# Substitutions at a nanobody's interface with a DUF4442 protein

An arginine on one of the target's strands stands out in this site, because the starting nanobody meets it with a salt bridge, hydrogen bonds and hydrophobic packing at once. The target is a DUF4442 domain-containing protein from Actinomycetes, possibly a single domain of it, and the binder is a 116-residue VHH. All structures and outcomes here reflect a prediction model's view of the interface, and none is a laboratory measurement.

Target sequence: MAATVPMAATLSIEFLETTAEHAVARLPDRPAYHNHVGGPHAGAMFTLAETASGAVVLAAFADRLSQAVPLAVRAEIGYRKLAMGPVTATARLGRPAADVIAELDRGERPEFPVTVAIRREDGAVTGEMSIVWTLRPNG

Starting binder: EVQLQASGGGLVQAGGSLRLSCAASRSLKNMEEVGWYRQAPGKQRELVASIFSDSFKIYPDSVKGRFAISRDNAENTVYLQMNSLKPEDTAVYYCNTIDVSFNDFWGQGTQVTVSS

Co-folded model of the target and the binder:
Amino acid sequence: MAATVPMAATLSIEFLETTAEHAVARLPDRPAYHNHVGGPHAGAMFTLAETASGAVVLAAFADRLSQAVPLAVRAEIGYRKLAMGPVTATARLGRPAADVIAELDRGERPEFPVTVAIRREDGAVTGEMSIVWTLRPNG
Amino acid sequence: EVQLQASGGGLVQAGGSLRLSCAASRSLKNMEEVGWYRQAPGKQRELVASIFSDSFKIYPDSVKGRFAISRDNAENTVYLQMNSLKPEDTAVYYCNTIDVSFNDFWGQGTQVTVSS
């Protein structure tokens, strides 16, 4: 996963768990990613959340990747409680994968949301993302 | 708004087992994630286990293989089975949930003490 996404490798994002319905990824605490108060930069948090969302998309649609390209369409992120130290993103597929696959198999270009929660080590929610992906058919 | 009540703590010898319960005042079917955290004296609160609405589960390495989280939606309760307890597991254990709007709710803690 990290080897195929250079930005994730650059930020040393750790992929802790990936299934067809959920993905969990962690942004380590490194001074190079800090904002002006010593927490993770908002852009690094965005990258973490987007990366976690991409992991679940790749896992959920693995059997269609030769036929379609997953692409992010739009995203919204909210920053909540102050993030300090390492943070963990948990992404969840927002539609049943089978419904999305059925649309793709009918020749459509489906869209589907992924939701992501970002937590610091003590469990506080520091951010949330809603991101829409599509599967663009090849050809 | 949800209220959470954790119970089942107590004193146990190393190697023993305990089962914690977290009862919710509202249906847990609408919660994205329900989990257990712990805080030992002088330490930061840390994740122990969490379970998602589709039964996906997360455990840190320190408890993996020893602790098991489960949920009973009919009883509106989440459980933490703790086996092979160590003195390092001594802490106040808290349950937590996140609703669909990402609001988090925390219960009162229950003390677990593991003697050597």
């Amino acid at each position: 996963m990290a080897a195929t996404v250079p930005m994730a490798a650059t930020l040393s994002i750790e992929f802790l768990e990936t299934t067809a319905e959920h993905a969990v990824a962690r942004l380590p605490d490194r001074p190079a990613y800090h904002n002006h108060v010593g927490g993770p930069h908002a852009g690094a948090m965005f990258t973490l959340a987007e990366t976690a969302s991409g992991a679940v998309v790749l896992a959920a649609f693995a059997d269609r990747l030769s036929q379609a390209v997953p692409l992010a369409v739009r995203a919204e992120i909210g920053y909540r409680k102050l993030a300090m130290g390492p943070v963990t993103a948990t992404a969840r597929l927002g539609r049943p994968a089978a419904d999305v696959i059925a649309e793709l198999d009918r020749g459509e270009r489906p869209e589907f949301p992924v939701t992501v929660a970002i937590r610091r080590e003590d469990g506080a929610v520091t951010g949330e993302m809603s991101i829409v992906w599509t599967l663009r058919p090849n050809g | 708004e949800v209220q959470l009540q954790a119970s089942g703590g107590g004193l146990v010898q190393a190697g023993g087992s305990l089962r914690l319960s977290c009862a919710a005042s509202r249906s847990l079917k609408n919660m994205e994630e329900v989990g257990w955290y712990r805080q030992a004296p002088g330490k930061q609160r840390e994740l122990v286990a969490s379970i998602f609405s589709d039964s996906f589960k997360i455990y840190p390495d320190s408890v993996k293989g020893r602790f098991a989280i489960s949920r009973d939606n009919a009883e509106n309760t989440v459980y933490l089975q703790m086996n092979s307890l160590k003195p390092e597991d001594t802490a106040v254990y808290y349950c937590n949930t996140i609703d669909v709007s990402f609001n988090d709710f925390w219960g009162q803690g229950t003390q677990v003490t593991v003697s050597s």

Numbering is sequential along each chain and follows no antibody scheme. The arginine is target R119, approached by binder E33, Y37, N96 and I98. CDR2 lies by target H22, CDR3 reaches target T115, A117 and R80, and the framework covers the target loop at D122 and G123.

Each design is compared with the parent sequence, the best up to that point. Substituted residues always belong to the binder, and the residues they contact belong to the target.

## F102R+D104L

In CDR3, F102 packs against target T115, V116, A117 and E128, and its backbone hydrogen-bonds to R80. D104 forms a salt bridge with K81 and rests on V125. Scoring F102R+D104L suggests much poorer binding, and no reliable pose emerges. Placing a charge on a largely uncharged patch while removing a salt bridge could explain the loss.

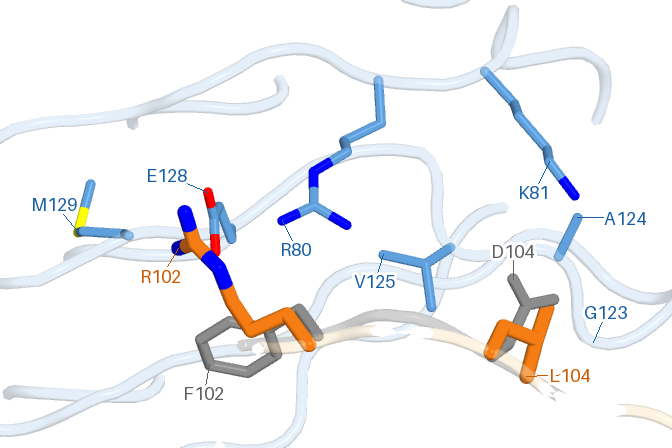
F102R+D104L overlaid on the parent pose near target R80, K81 and E128, with old side chains gray, new ones orange and target residues blue. Only one of the repeated predictions is pictured each time, with dashes for its possible hydrogen bonds; the text counts only contacts that most of the models share.

## E33S+D54R+S101N+F102Q

E33 pairs with target R119, D54 hydrogen-bonds to H22, and the backbones of S101 and F102 bond to R80. These substitutions leave the nanobody a far weaker binder in prediction, with no settled placement. The lost salt bridge and the polar replacement of the F102 ring are both plausible causes.

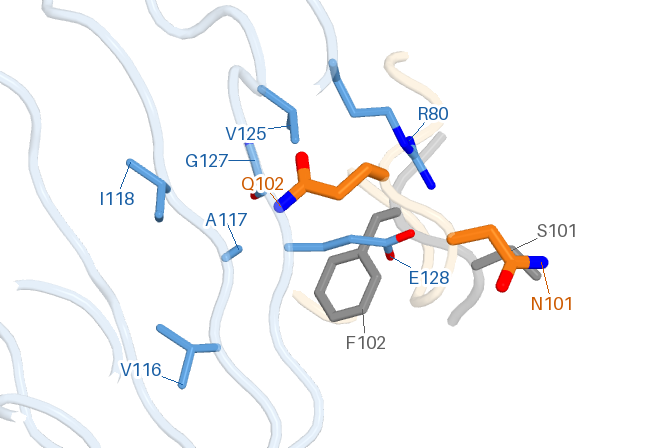
F102Q and S101N overlaid on the parent pose near target R80, A117 and E128.

## E32W+V100S

E32, in CDR1, packs on target R92 and forms a salt bridge with it, while V100 has no steady partner. Carrying E32W+V100S, the binder is predicted to attach much more firmly. W32 covers R92, T115 and A117, and S100 remains free of steady contact. The broad indole surface probably outweighs the lost ion pair, although neither substitution is tested alone. This design becomes the parent sequence.

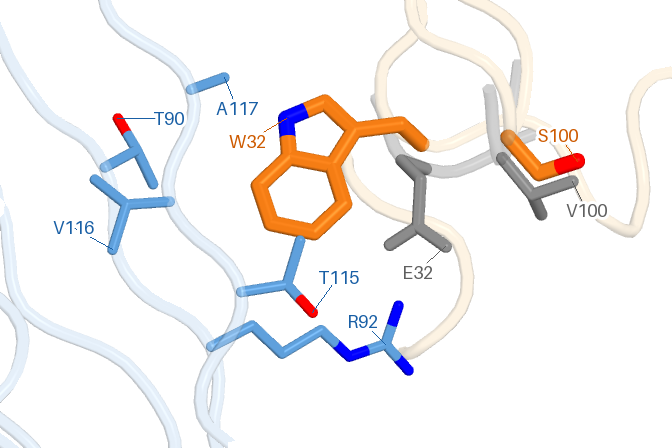
E32W+V100S with target R92, T115 and A117.

## F52W+K57Y

In CDR2, F52 rests on target T90 and K57 grazes E17. The variant's predicted affinity sinks far below that of the parent sequence. Its pose is uncertain, so the idea that the larger rings crowd the interface remains an inference.

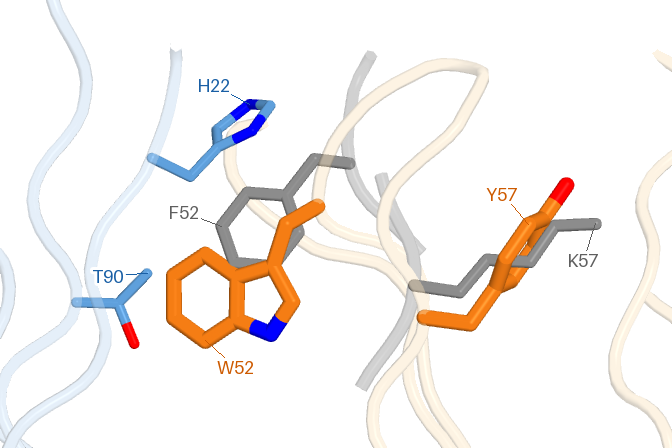
F52W+K57Y with target H22 and T90.

## W32S+F102I

W32 lies on target R92, T115 and A117, and F102 shares the latter two. The computed affinity of W32S+F102I decreases sharply, and the model finds no dependable arrangement. Shrinking both side chains together may leave this patch too thinly covered.

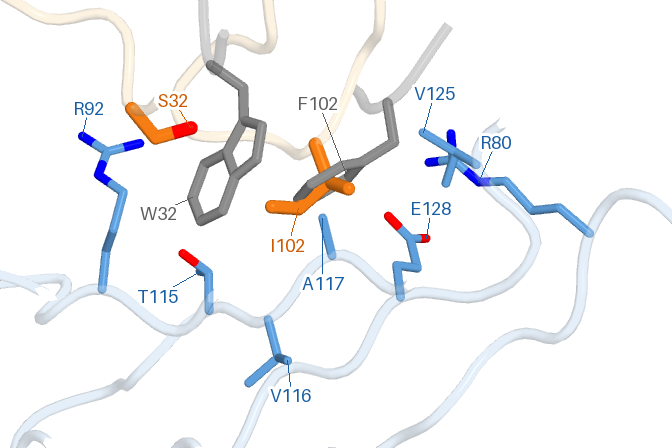
W32S+F102I with target R92, T115 and A117.

## E33G+F52M+D54S+F102I

E33 pairs with target R119, and D54 now pairs with R92 as well as bonding to H22. F52 packs on T90, and F102 on T115, A117 and E128. This variant is expected to lose much of its affinity. No credible pose remains, perhaps because the acidic partners of both arginines disappear together.

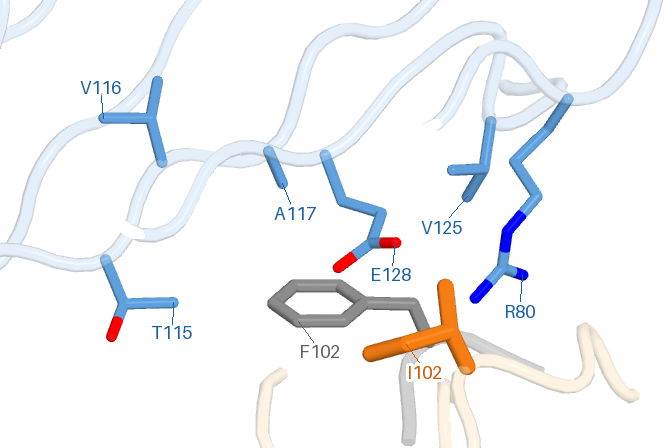
F102I overlaid on the parent pose near target T115, A117 and E128.

## E33T+S53A

E33 supplies the salt bridge to target R119, and S53 hydrogen-bonds to R92. Scoring E33T+S53A suggests much poorer binding, without a trustworthy pose. Threonine has no charge and alanine no hydroxyl, so each arginine presumably loses a polar partner.

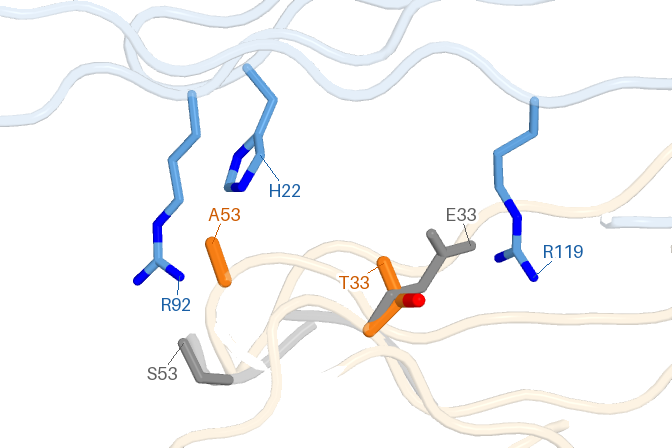
E33T+S53A overlaid on the parent pose near target R92 and R119.

## F52P+D54E+S101D+F102Y

F52 touches target T90, D54 engages H22 and R92, and S101 and F102 hold R80 through their backbones. The changes leave a far weaker predicted binder, whose position is unresolved. Proline may distort CDR2, and the new aspartate may be repelled by target E128.

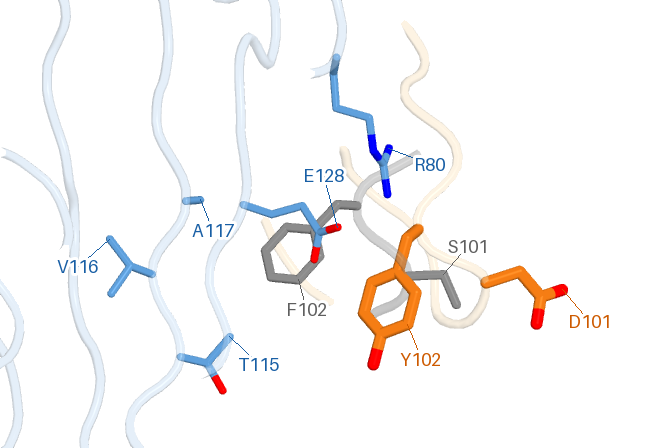
F102Y and S101D overlaid on the parent pose near target R80 and E128.

## E33L+F52Y+D54L+F56W

E33 and D54 pair with target R119 and R92, F52 contacts T90, and F56 lies on H22 and V24. Carrying these substitutions, the binder is expected to attach far less firmly, and its placement is unreliable. Leucine cannot replace either salt bridge, so added hydrophobic bulk seems a poor exchange for them.

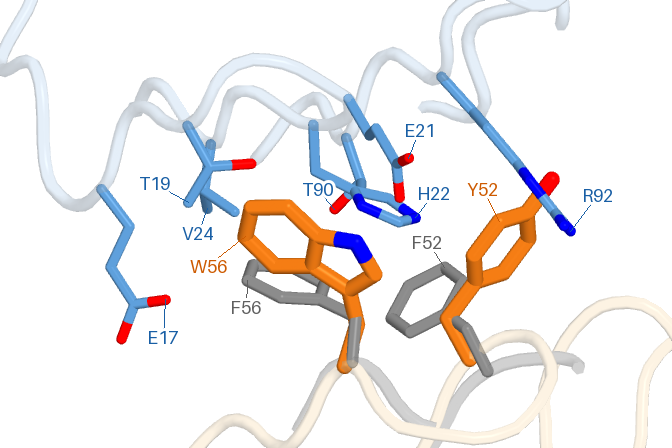
F56W and F52Y overlaid on the parent pose near target H22, V24 and T90.

## W32D+F102V

W32 packs on target R92 and, like F102, covers T115 and A117. The predicted affinity of W32D+F102V falls well below the parent's, with no clear pose. Aspartate could in principle pair with R92, but this apparently fails to offset losing both rings.

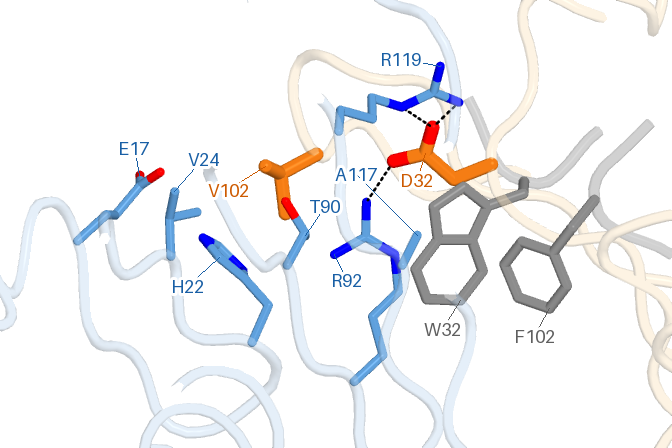
W32D+F102V with target R92, A117 and R119.

## F52Y+D54G+K57R+I98S

F52 meets target T90, D54 bonds to H22 and R92, K57 skims E17, and I98 packs on R119 and V125. Modelled affinity decreases steeply, and the complex has no convincing geometry. Removing the D54 carboxylate and the nonpolar cover over R119 may both contribute.

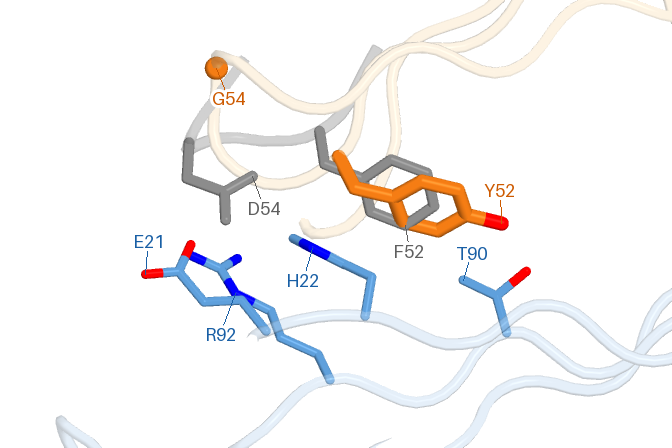
F52Y and D54G overlaid on the parent pose near target H22, T90 and R92.

## F56S+I98L+S101K+F102I

F56 packs on target H22 and V24, I98 on R119 and V125, and F102 on T115, A117 and E128. The S101 backbone bonds to R80. This variant is predicted to gain affinity.

S56 hydrogen-bonds to H22, while binder F52 gains packing on H22 and V24 and binder D54 a hydrogen bond to T19. I102 keeps its backbone bond to R80 and its packing, adding V125. L98 and K101 make only glancing contacts, and the salt bridge from binder D104 to target K81 is lost. A smaller residue at 56 may let CDR2 seat more closely. Since F102I also occurs in two much poorer designs, its effect likely depends on its neighbours. This design becomes the parent sequence.

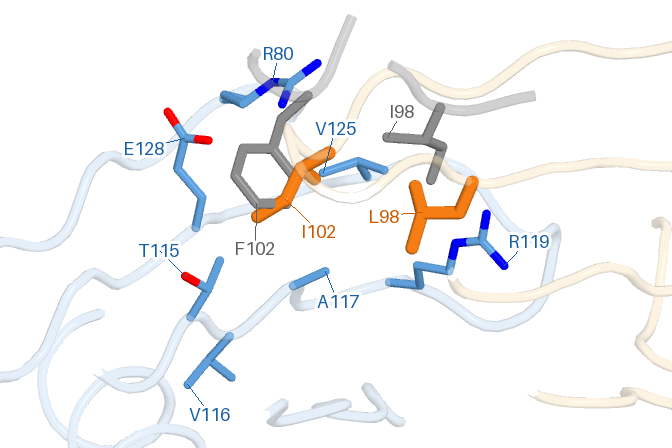
F102I and I98L with target T115, A117, R119 and V125.

## N30S+W32M+V34M+S100F

W32 now rests on target T90, A91 and R92, S100 brushes T115, and N30 and V34 have no steady partners. Scoring this combination suggests better binding. M32 retains T90 and R92, and F100 also packs on R92, while S30 and M34 make no steady contact. A flexible methionine and a ring may together cover the arginine more effectively, though their contributions cannot be separated. All four substitutions pass into the parent sequence.

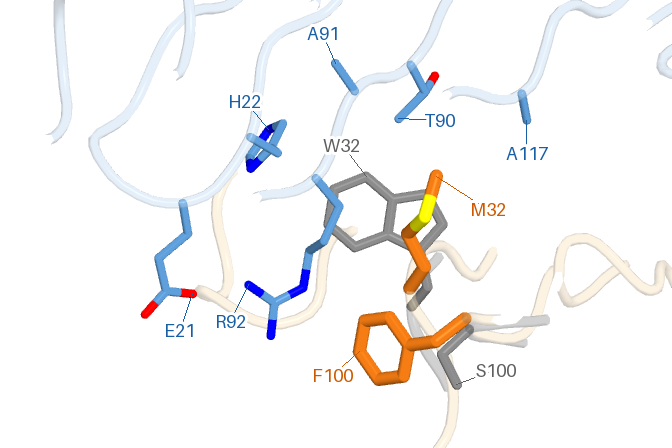
W32M and S100F with target T90, A91 and R92.

## M32E+F52L+S56G+K101S

M32 packs on target T90 and R92, and F52 on H22, V24 and T90. S56 bonds to H22, and K101 lightly touches E128. The substitutions leave the nanobody a weaker predicted binder. E32 gains a salt bridge to R92 and a hydrogen bond to H22, but L52 retains only H22 and G56 loses its hydrogen bond. Binder L98 and I102 also slip off target R119 and T115. The new polar contacts seem not to repay the lost packing.

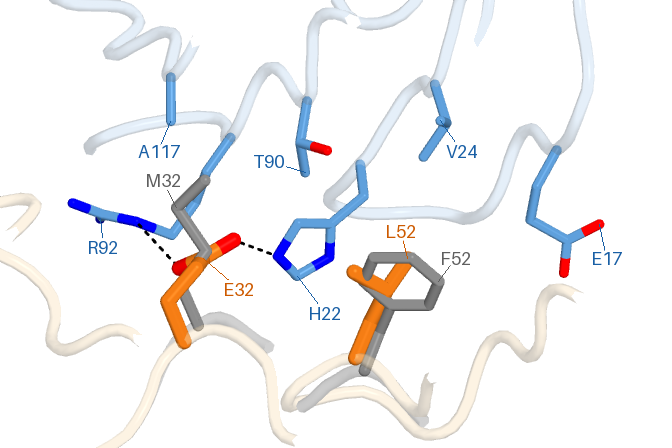
M32E and F52L with target H22, V24, T90 and R92.

## E33M+S56N+T97I+L98Y

E33 pairs with target R119, which L98 packs against and T97 grazes, and S56 bonds to H22. Carrying these changes, the binder is modelled to attach much less firmly. It adopts a different pose, with M33 and Y98 on target L58 and L65 and N56 bonded to the T18 backbone. Losing the charged partner of R119 may release the original orientation.

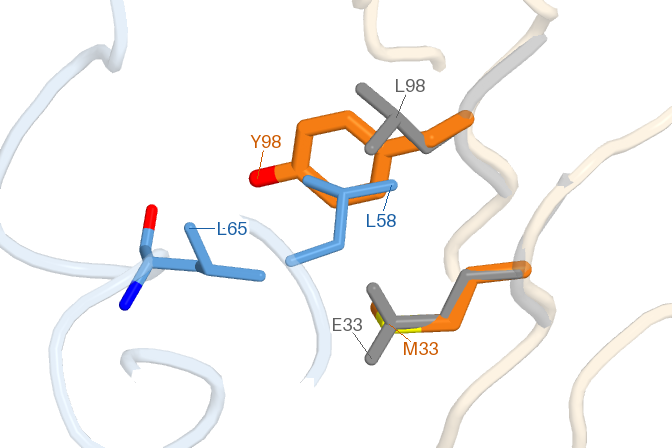
L98Y and E33M near target L58 and L65, with the parent binder overlaid on the new pose.

## S53D+S56M+F100E+I102H

S53 skims target E21, S56 bonds to H22, F100 packs on R92, and I102 covers T115, A117 and E128. Predicted affinity drops far below that of the parent sequence, and no pose is well supported. Aspartate near E21 may be repelled, and histidine may be too polar for the patch beneath position 102.

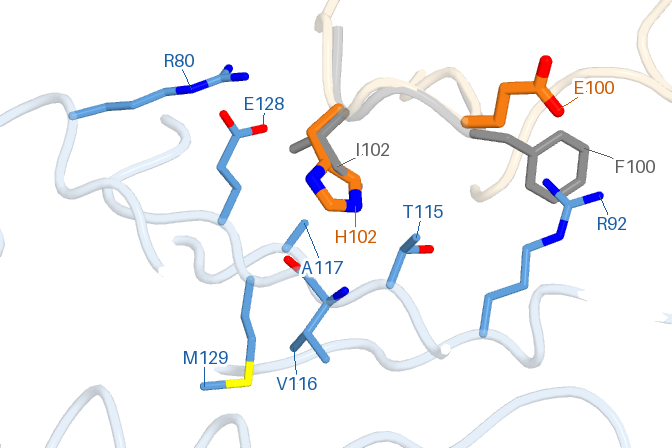
I102H and F100E with target R92, T115 and A117.

## K29S+M32S+I58L+K101R

K29 has no steady partner, M32 packs on target T90 and R92, I58 lies on E17 and V24, and K101 grazes E128. The variant's computed affinity is roughly maintained. S32 still touches R92, binder L58 shifts to target L16, and R101 brushes R80 and E128. Some packing on T90, R119 and T115 is lost, and the contacts do not explain why this costs so little. Binder F100 may make a large residue at 32 less necessary. The parent sequence is retained.

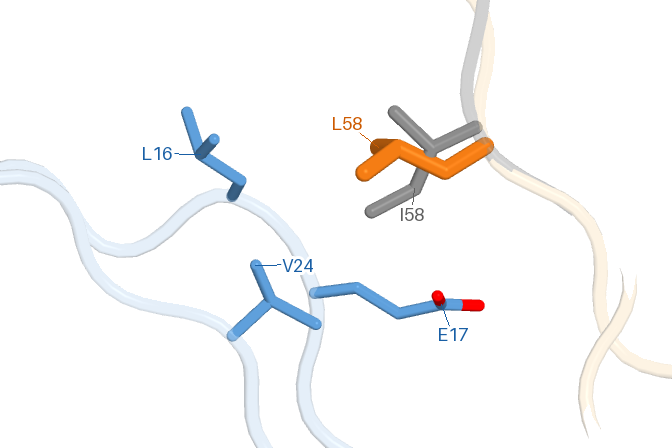
I58L with target L16, E17 and V24.

## M32S+I58L+F100E+I102V

M32 and F100 both pack on target R92, I58 on E17 and V24, and I102 on T115, A117 and E128. This variant is expected to keep about the parent's affinity. S32 and L58 touch the target only lightly, but E100 makes a backbone hydrogen bond with R92. V102 keeps the R80 bond and packs on A117, V125 and E128. These contacts may offset the reduced bulk, and they suggest that F100E alone does not account for the earlier loss. The parent sequence is again unchanged.

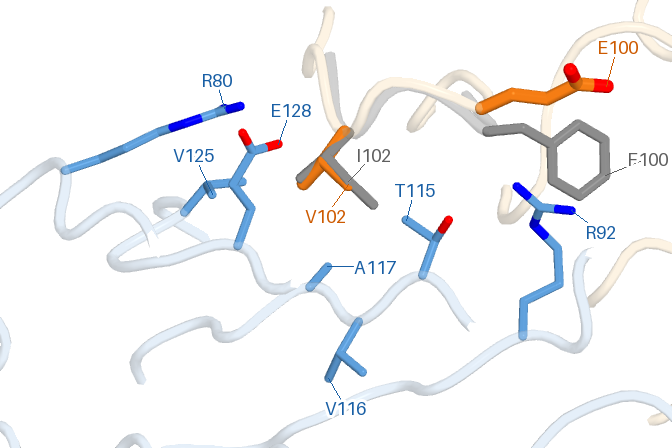
I102V and F100E with target R80, R92, A117 and V125.

## The resulting design and the preferences of the site

The best design overall is the one produced by N30S+W32M+V34M+S100F. It differs from the start by N30S+E32M+V34M+F56S+I98L+V100F+S101K+F102I, and its predicted binding is far better, with a confidently modelled interface.

Final binder: EVQLQASGGGLVQAGGSLRLSCAASRSLKSMMEMGWYRQAPGKQRELVASIFSDSSKIYPDSVKGRFAISRDNAENTVYLQMNSLKPEDTAVYYCNTLDFKINDFWGQGTQVTVSS

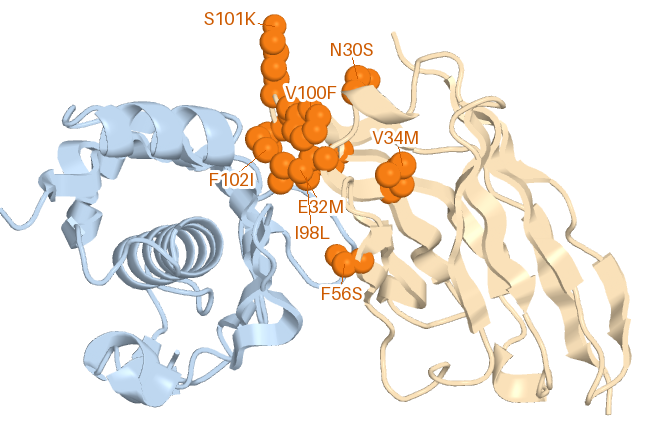
The whole final complex, with the target pale blue, the binder pale orange and side chains that differ from the start as orange spheres.

The predictions favor an acidic residue at binder position 33 opposite target R119, supported by hydrogen bonds from binder Y37 and N96 and an aliphatic side chain at 98. Binder Y37, Q44, R45 and W106 cover the target loop at D122 and G123. Around target H22, the favored CDR2 has phenylalanine at 52 for packing, with aspartate at 54 and serine at 56 for hydrogen bonds. Every design replacing binder E33, F52 or D54 fares worse, although always alongside other substitutions.

At binder position 102, the predictions favor a nonpolar side chain such as isoleucine or valine over target A117, with the backbone bonded to R80. Target R92 is best served by nonpolar cover from binder positions 32 and 100, though the later designs tolerate smaller or polar residues there. The changes to avoid are removing the charge at 33, placing polar or charged side chains at 102, and trading the packing of F52 for peripheral polar contacts.